Client: The target is a DUF2846 domain-containing protein from Paracoccus: MNFWLRVICLLLMPLAAWAEDRPRAGILWNRSGLPATFPLQVKTLPGKDYVVFLVDPDTDDPAIAGYIRGGTFFRLLVPPGNYLLRFAYGTDWRGQDDLFGPDTGWTQIDKPLDFRVIGTSRRSGYLVTLIEENGSMKIVEAAPQDWCQSLRRSSQIREYPKDLPGTTDRDAPKLRYLDQQVQIYDRLCA

The starting nanobody is: QVQLQESGGGLVQAGGSLRLSCAASGSISSIDILGWYRQAPGKLRELVAAILSDGYTQYADSVKGRFTISRDNAKNTVYLQMNSLKAEDTAVYYCNAIIYLFDGEDEYWGQGTQVTVSS

The predicted pose of the binder on its target:
């Protein structure tokens, strides 16, 4: 096989392998070096997909990114900090470098959102809503949606074993106790 | 379990109007997104209009200004008022509901109602 025939074959082969599948909804990357524990929910309608970037307003450096499948439930856990939310959107995912290609649209929140611990058991969080109006994507709501720790208790009345070593009296009344279990979980603050 | 039932479809002349209704029934706590989709013969299903629980709406460009989506939360019902109908609006119209869970969503579809616009 001559040189020119090999060159033609190599140039044709990449076309069949160029397709980019849509990412799963969720985290793309976290470059903050911090644990991501603060909730960000984004409401969208179907039609387009999104990448959300949380950007340091002072340095313009993105700390974390997530992929949003439009019209589906989306929540990203984010690191603590004060961030601008910047959204890329489109229909044809081409990878993390090209996003949605030349038709990639952009929109950004007006003011940074603050993700921090409040008191002892409350983490700040947000619900952000995007709609498309006249070919332009708009952020129409950014509302607090904090998480609070809650306790779930379960209780059972149990009997002590009557035949414990050194404690058994066959005529003694049966002893009972309240066995309590406590679980800690996150939920939306009231 | 949520069930969706569409009604109000039928045959109408171009320039006419129809009002579609979709009633949701079953174990319903809250429906976050109600929407109307349509599918014409030989085409993919497309969004027509959607409404969030807080009242924000979005429309396909092809229906904007002619169609109006609304919801009655007390009746768990969504409506689509279709005015100035065109032959291109001929399709099966489907109701869709999204209910957000803490860590995900449930999605429900109706059986569809035929809308036919004659010239």
């Amino acid at each position: 096989m001559n040189f020119w025939l090999r060159v033609i074959c190599l140039l044709l082969m990449p076309l069949a392998a160029w397709a980019e599948d849509r990412p799963r909804a969720g985290i793309l990357w976290n470059r903050s070096g911090l644990p991501a524990t603060f909730p960000l929910q984004v409401k969208t309608l179907p039609g387009k997909d999104y990448v959300v970037f949380l950007v340091d307003p002072d340095t313009d450096d993105p700390a974390i990114a997530g992929y949003i499948r439009g019209g589906t439930f989306f929540r990203l856990l984010v690191p603590p900090g004060n961030y601008l939310l910047r959204f890329a959107y489109g229909t044809d995912w081409r990878g993390q470098d090209d996003l949605f290609g030349p038709d990639t649209g952009w929109t950004q929140i007006d003011k940074p959102l603050d993700f921090r611990v409040i008191g002892t058991s409350r983490r700040s969080g947000y619900l952000v809503t995007l709609i498309e109006e006249n070919g332009s994507m708009k952020i129409v709501e950014a509302a607090p949606q904090d998480w609070c720790q809650s306790l779930r208790r379960s209780s059972q009345i149990r009997e002590y074993p009557k035949d414990l070593p050194g404690t058994t009296d066959r005529d003694a009344p049966k002893l009972r106790y309240l066995d309590q279990q406590v679980q800690i979980y996150d939920r939306l603050c009231a | 379990q949520v069930q969706l039932q569409e009604s109000g479809g039928g045959l109408v002349q171009a320039g006419g109007s129809l009002r579609l209704s979709c009633a949701a029934s079953g174990s319903i706590s809250s429906i976050d997104i109600l929407g109307w989709y349509r599918q014409a013969p030989g085409k993919l299903r497309e969004l027509v209009a959607a409404i969030l629980s807080d009242g924000y709406t979005q429309y396909a460009d092809s229906v904007k200004g002619r169609f109006t989506i609304s919801r009655d939360n007390a009746k768990n019902t969504v409506y689509l008022q279709m005015n100035s109908l065109k032959a291109e609006d001929t399709a099966v119209y489907y109701c869709n509901a999204i209910i957000y869970l803490f860590d995900g969503e449930d999605e429900y579809w109706g059986q569809g109602t035929q809308v036919t616009v004659s010239s």

Consultant: Every structure and binding outcome here is computed, and none is measured in an experiment.

Client: True or false: the binder change G104→P, numbering sequentially along each chain, is predicted to strengthen binding.

Consultant: False; predicted binding gets much weaker. G104 sits in CDR3 and only grazes the target's F73, and with proline there the binder cannot be placed reliably. Glycine permits backbone shapes that proline forbids, so the loop may need that freedom. The starting design stays.

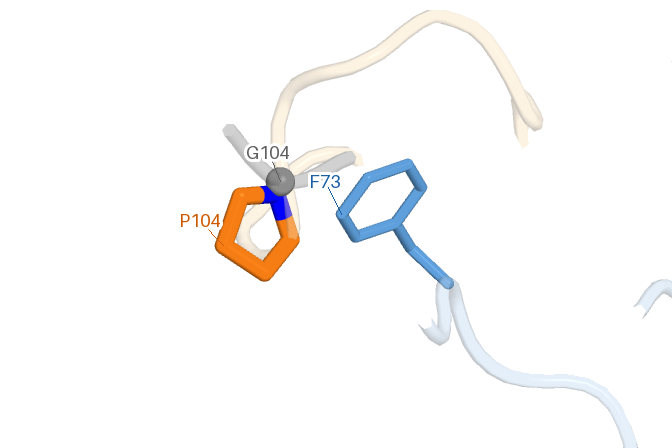
G104→P near the target's F73, with old side chains in gray, new ones in orange and target residues in blue. Here and below, any dashes link polar atoms that lie close in one sampled model; only those that persist from model to model count as bonds in the text.

Client: Classify the predicted effect of I98→V with E105→D on affinity: enhancing, neutral or detrimental?

Consultant: Enhancing, and both CDR3 changes carry forward. Position 98 brushes the target's G71 either way. E105 rests against the target's T72 and F73 and hydrogen bonds to the F73 backbone; D105 gives up T72 but keeps both interactions with F73. A shorter acid may hold that bond with less flexibility to lose, though this round cannot assign credit to either change.

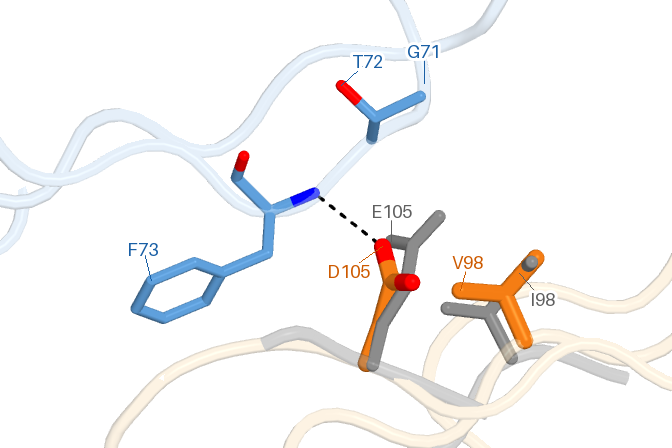
I98→V and E105→D beside the target's G71, T72 and F73.

Client: What is the expected affinity change for Y56→F with F102→S?

Consultant: A large decrease, so neither is kept. In CDR2, F56 lies against the target's I131 and V140 as tyrosine does. In CDR3, S102 retains the backbone hydrogen bond to the target's R75 but loses the ring's contacts with W147, R187 and L188. The binder's Y100 gains contact with the target's T72. The lost ring at 102 is the likelier cause, although the changes come together.

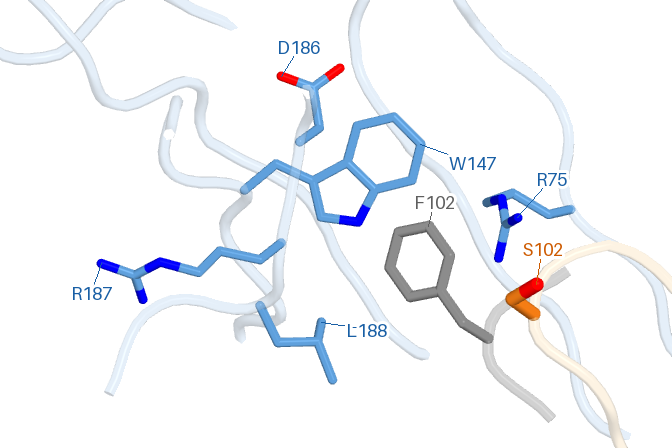
F102→S among the target's R75, W147, R187 and L188.

Client: True or false: Q58→K strengthens modelled binding.

Consultant: True, modelled binding improves, and this becomes the best design so far. Q58, in CDR2, touches the target's L45 and hydrogen bonds to E132. Lysine lies along both, forms a salt bridge with E132 and hydrogen bonds to the target's P46 backbone. The binder's Y100 also picks up the target's T72. Pairing opposite charges seems to outweigh having the target's positive K48 nearby.

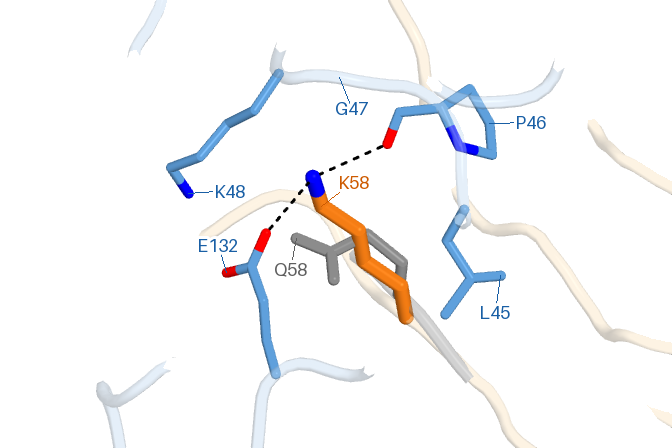
Q58→K with the target's L45, P46, K48 and E132.

Client: Is A50→L predicted to be enhancing, neutral or detrimental?

Consultant: Strongly detrimental in the prediction, so alanine stays. This CDR2 residue rests its methyl group on the target's P46, while the leucine variant has no dependable bound arrangement. The surfaces probably meet too closely here to admit a larger side chain.

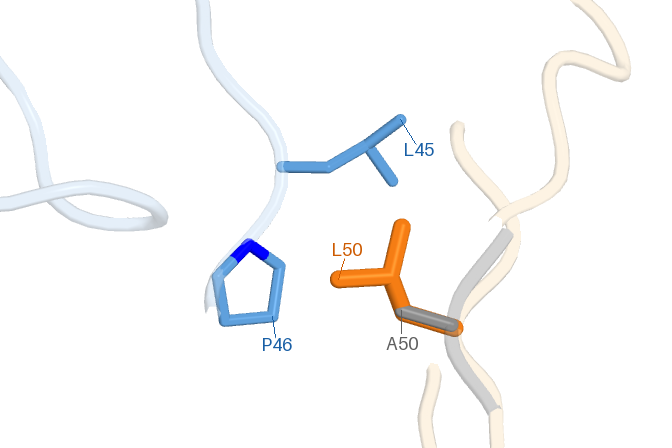
A50→L laid onto the earlier design's pose, by the target's L45 and P46.

Client: What affinity change is expected for V98→T?

Consultant: A decrease, and valine is retained. Both residues make only glancing contact with the target's G71, so the contacts do not explain it. Threonine swaps one of valine's methyl groups for a hydroxyl, which may suit the base of CDR3 less well.

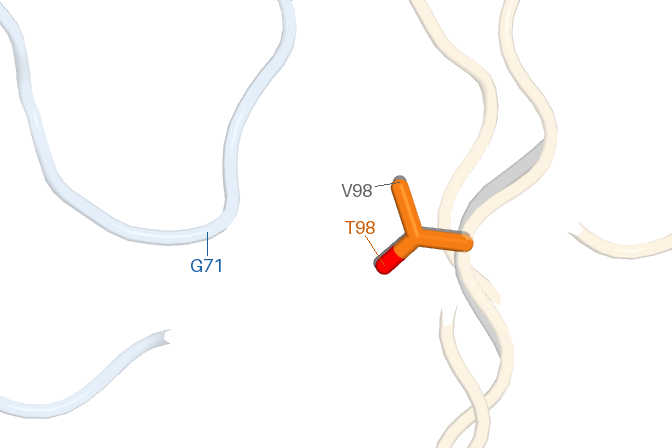
V98→T near the target's G71.

Client: True or false: A50→L with L52→M improves predicted binding.

Consultant: False; predicted binding gets far weaker, and both CDR2 changes are dropped. In the best design so far, A50 meets the target's P46, and L52 meets its K43 and L45. The variant's position on the target is uncertain. Since A50→L is already very damaging alone, this round says little about methionine.

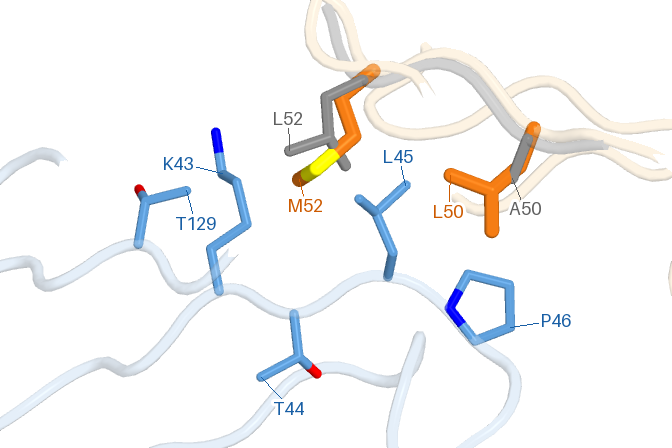
A50→L and L52→M laid onto the earlier design's pose, with the target's K43, L45 and P46.

Client: How would you classify the computed effect of Y100→L?

Consultant: Detrimental, by a wide margin, so tyrosine stays. Y100, in CDR3, lies against the target's K43, T72 and F73, and with leucine no convincing complex emerges. A broad aromatic ring can cover both a lysine's carbon chain and a neighbouring ring. Leucine is hydrophobic too, but presumably lacks the reach and flat shape.

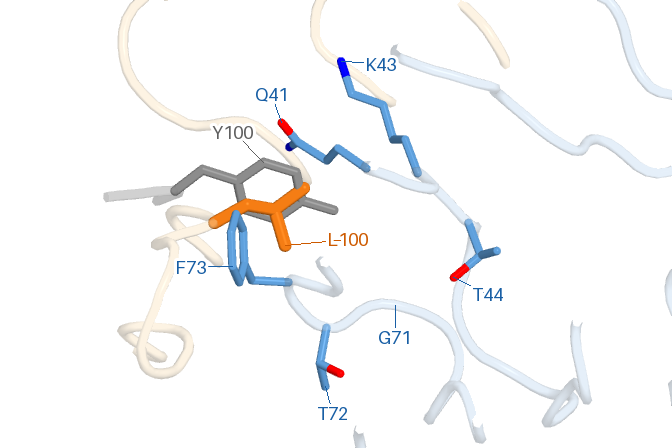
Y100→L laid onto the earlier design's pose, with the target's K43, T72 and F73.

Client: What is the expected affinity change for Y56→G?

Consultant: A decrease, so it is set aside. Tyrosine covers the target's hydrophobic I131 and V140, whereas glycine only skims L45 and I131. The binder's K58 also loses its hydrogen bond to the target's P46 backbone and its close fit against E132. The ring may both cover a nonpolar patch and steady its neighbour.

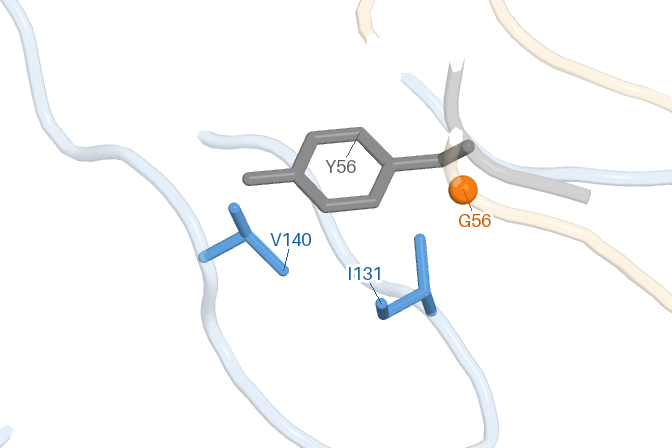
Y56→G opposite the target's I131 and V140.

Client: True or false: A50→N with F102→W strengthens computed binding.

Consultant: False; computed binding falls sharply, and neither is kept. A50 fits against the target's P46 and F102 against its W147, R187 and L188, but the variant is too uncertain in placement to show new contacts. Both side chains grow, so crowding at either site is plausible. Tryptophan cannot be judged separately.

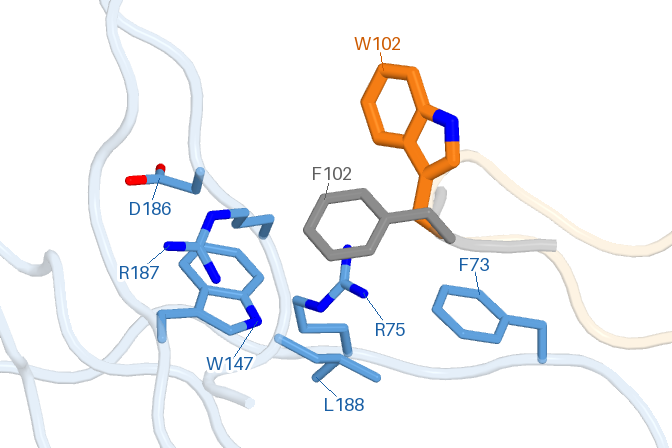
F102→W laid onto the earlier design's pose, near the target's R75, W147, R187 and L188.

Client: Classify the predicted effect of F102→Q: enhancing, neutral or detrimental?

Consultant: Severely detrimental, so phenylalanine remains. Its ring nestles against the target's W147, R187 and L188, while glutamine leaves the binder without a trustworthy placement. A flexible, polar amide is probably a poor substitute beside tryptophan and leucine.

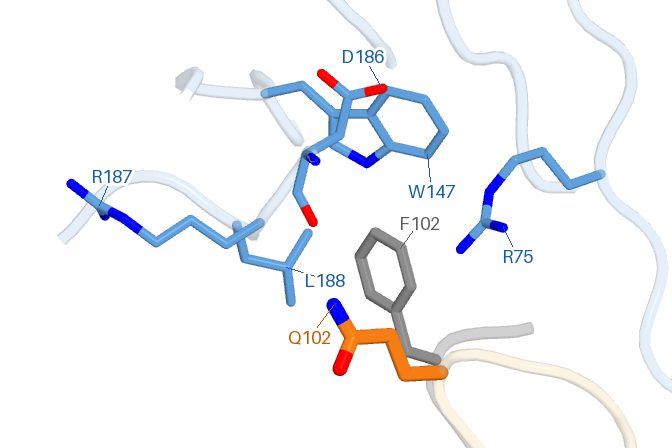
F102→Q laid onto the earlier design's pose, with the target's R75, W147, R187 and L188.

Client: What should we expect for affinity from Y100→V with G104→W?

Consultant: A large decrease, leaving the best design so far unchanged. Y100 spans the target's K43, T72 and F73, and G104 lies at the edge of F73; the variant yields no reliable complex. Valine removes a ring, and tryptophan adds bulk where the loop may need flexibility. Either could be responsible.

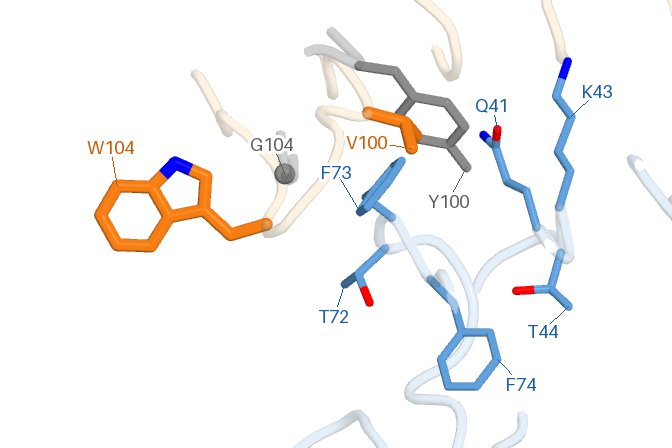
Y100→V and G104→W laid onto the earlier design's pose, by the target's K43, T72 and F73.

Client: True or false: F102→D is predicted to strengthen binding.

Consultant: False; predicted binding gets much weaker, and F102 stays. The fit against the target's W147, R187 and L188 gives way to an unresolved arrangement. Burying a charge is costly, but uncharged glutamine also fares badly, so the simpler inference is that this site needs the nonpolar ring.

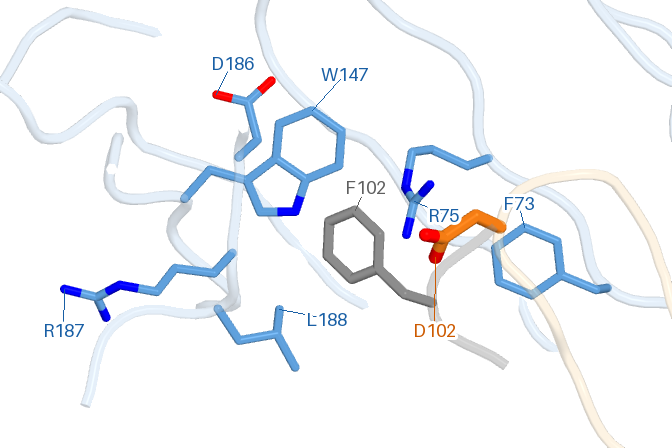
F102→D laid onto the earlier design's pose, among the target's R75, W147, D186, R187 and L188.

Client: Is the modelled effect of Y56→L enhancing, neutral or detrimental?

Consultant: Strongly detrimental, so tyrosine is kept. Y56 lies across the target's I131 and V140, but the leucine variant finds no credible position. Hydrophobicity alone is apparently insufficient. Leucine fares worse even than glycine, perhaps because its branched shape fits awkwardly, though the contacts cannot settle that.

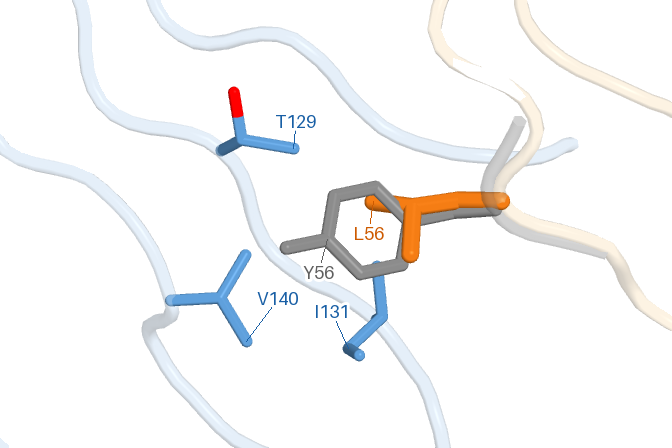
Y56→L laid onto the earlier design's pose, with the target's T129, I131 and V140.

Client: What is the expected affinity change for L52→N?

Consultant: An increase, making this the best design so far. L52 presses on the target's K43 and L45, whereas asparagine only just reaches L45, and the binder's K58 loses its hydrogen bond to the target's P46 backbone. These losses do not account for a gain. A smaller, polar residue might suit the shape or water exposure of CDR2, but that is conjecture.

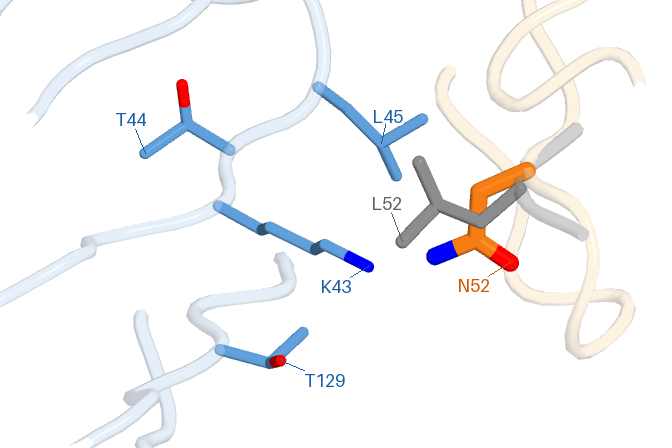
L52→N beside the target's K43, T44, L45 and T129.

Client: True or false: Y100→N with G104→Y improves predicted binding.

Consultant: False; predicted binding is far weaker, and neither carries forward. Where Y100 covers the target's K43, T72 and F73, asparagine keeps only a faint touch on K43. Y104, like glycine, scarcely meets F73, so the new ring does not replace the lost one. That fits the importance of Y100, though either change may contribute.

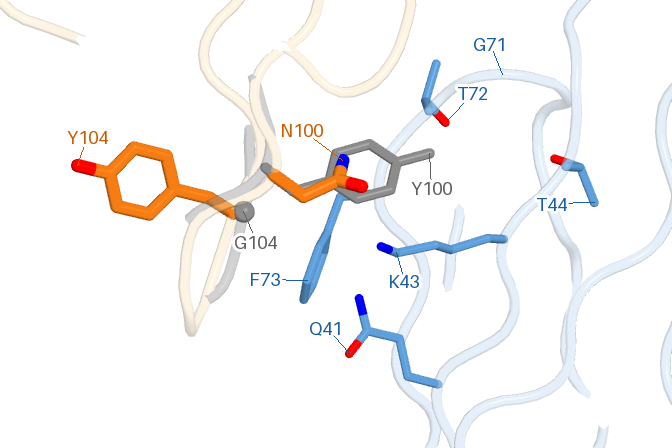
Y100→N and G104→Y with the target's K43, T72 and F73.

Client: Which design comes out best overall?

Consultant: The one carrying L52→N, Q58→K, I98→V and E105→D. It is predicted to bind far better than the start, with a confidently modelled interface. Its sequence is: QVQLQESGGGLVQAGGSLRLSCAASGSISSIDILGWYRQAPGKLRELVAAINSDGYTKYADSVKGRFTISRDNAKNTVYLQMNSLKAEDTAVYYCNAVIYLFDGDDEYWGQGTQVTVSS

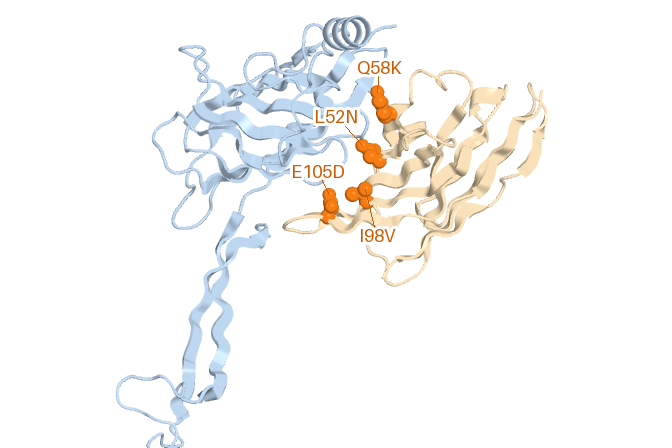
The whole final complex, with the target in pale blue, the binder in pale orange and side chains that differ from the start as orange spheres.

Client: What does this target want from a binder?

Consultant: The predictions favor aromatic side chains at three binder positions: Y56 on the target's I131 and V140, Y100 on its K43, T72 and F73, and F102 on its W147, R187 and L188. Around them, the favored design pairs K58 with the target's E132 and D103 with its R75 in salt bridges, while D105 hydrogen bonds to the target's F73 backbone. The binder's I33, L47 and A50 supply nonpolar contact around the target's P46.

Elsewhere on the binder, the predictions favor a small alanine at 50, glycine at 104, valine over threonine at 98 and asparagine over leucine at 52, where more contact does not mean better predicted binding. They argue against bulk at 50, proline at 104, trading the rings at 56 or 100 for leucine, stripping the side chain from 56, and putting a polar or charged residue at 102.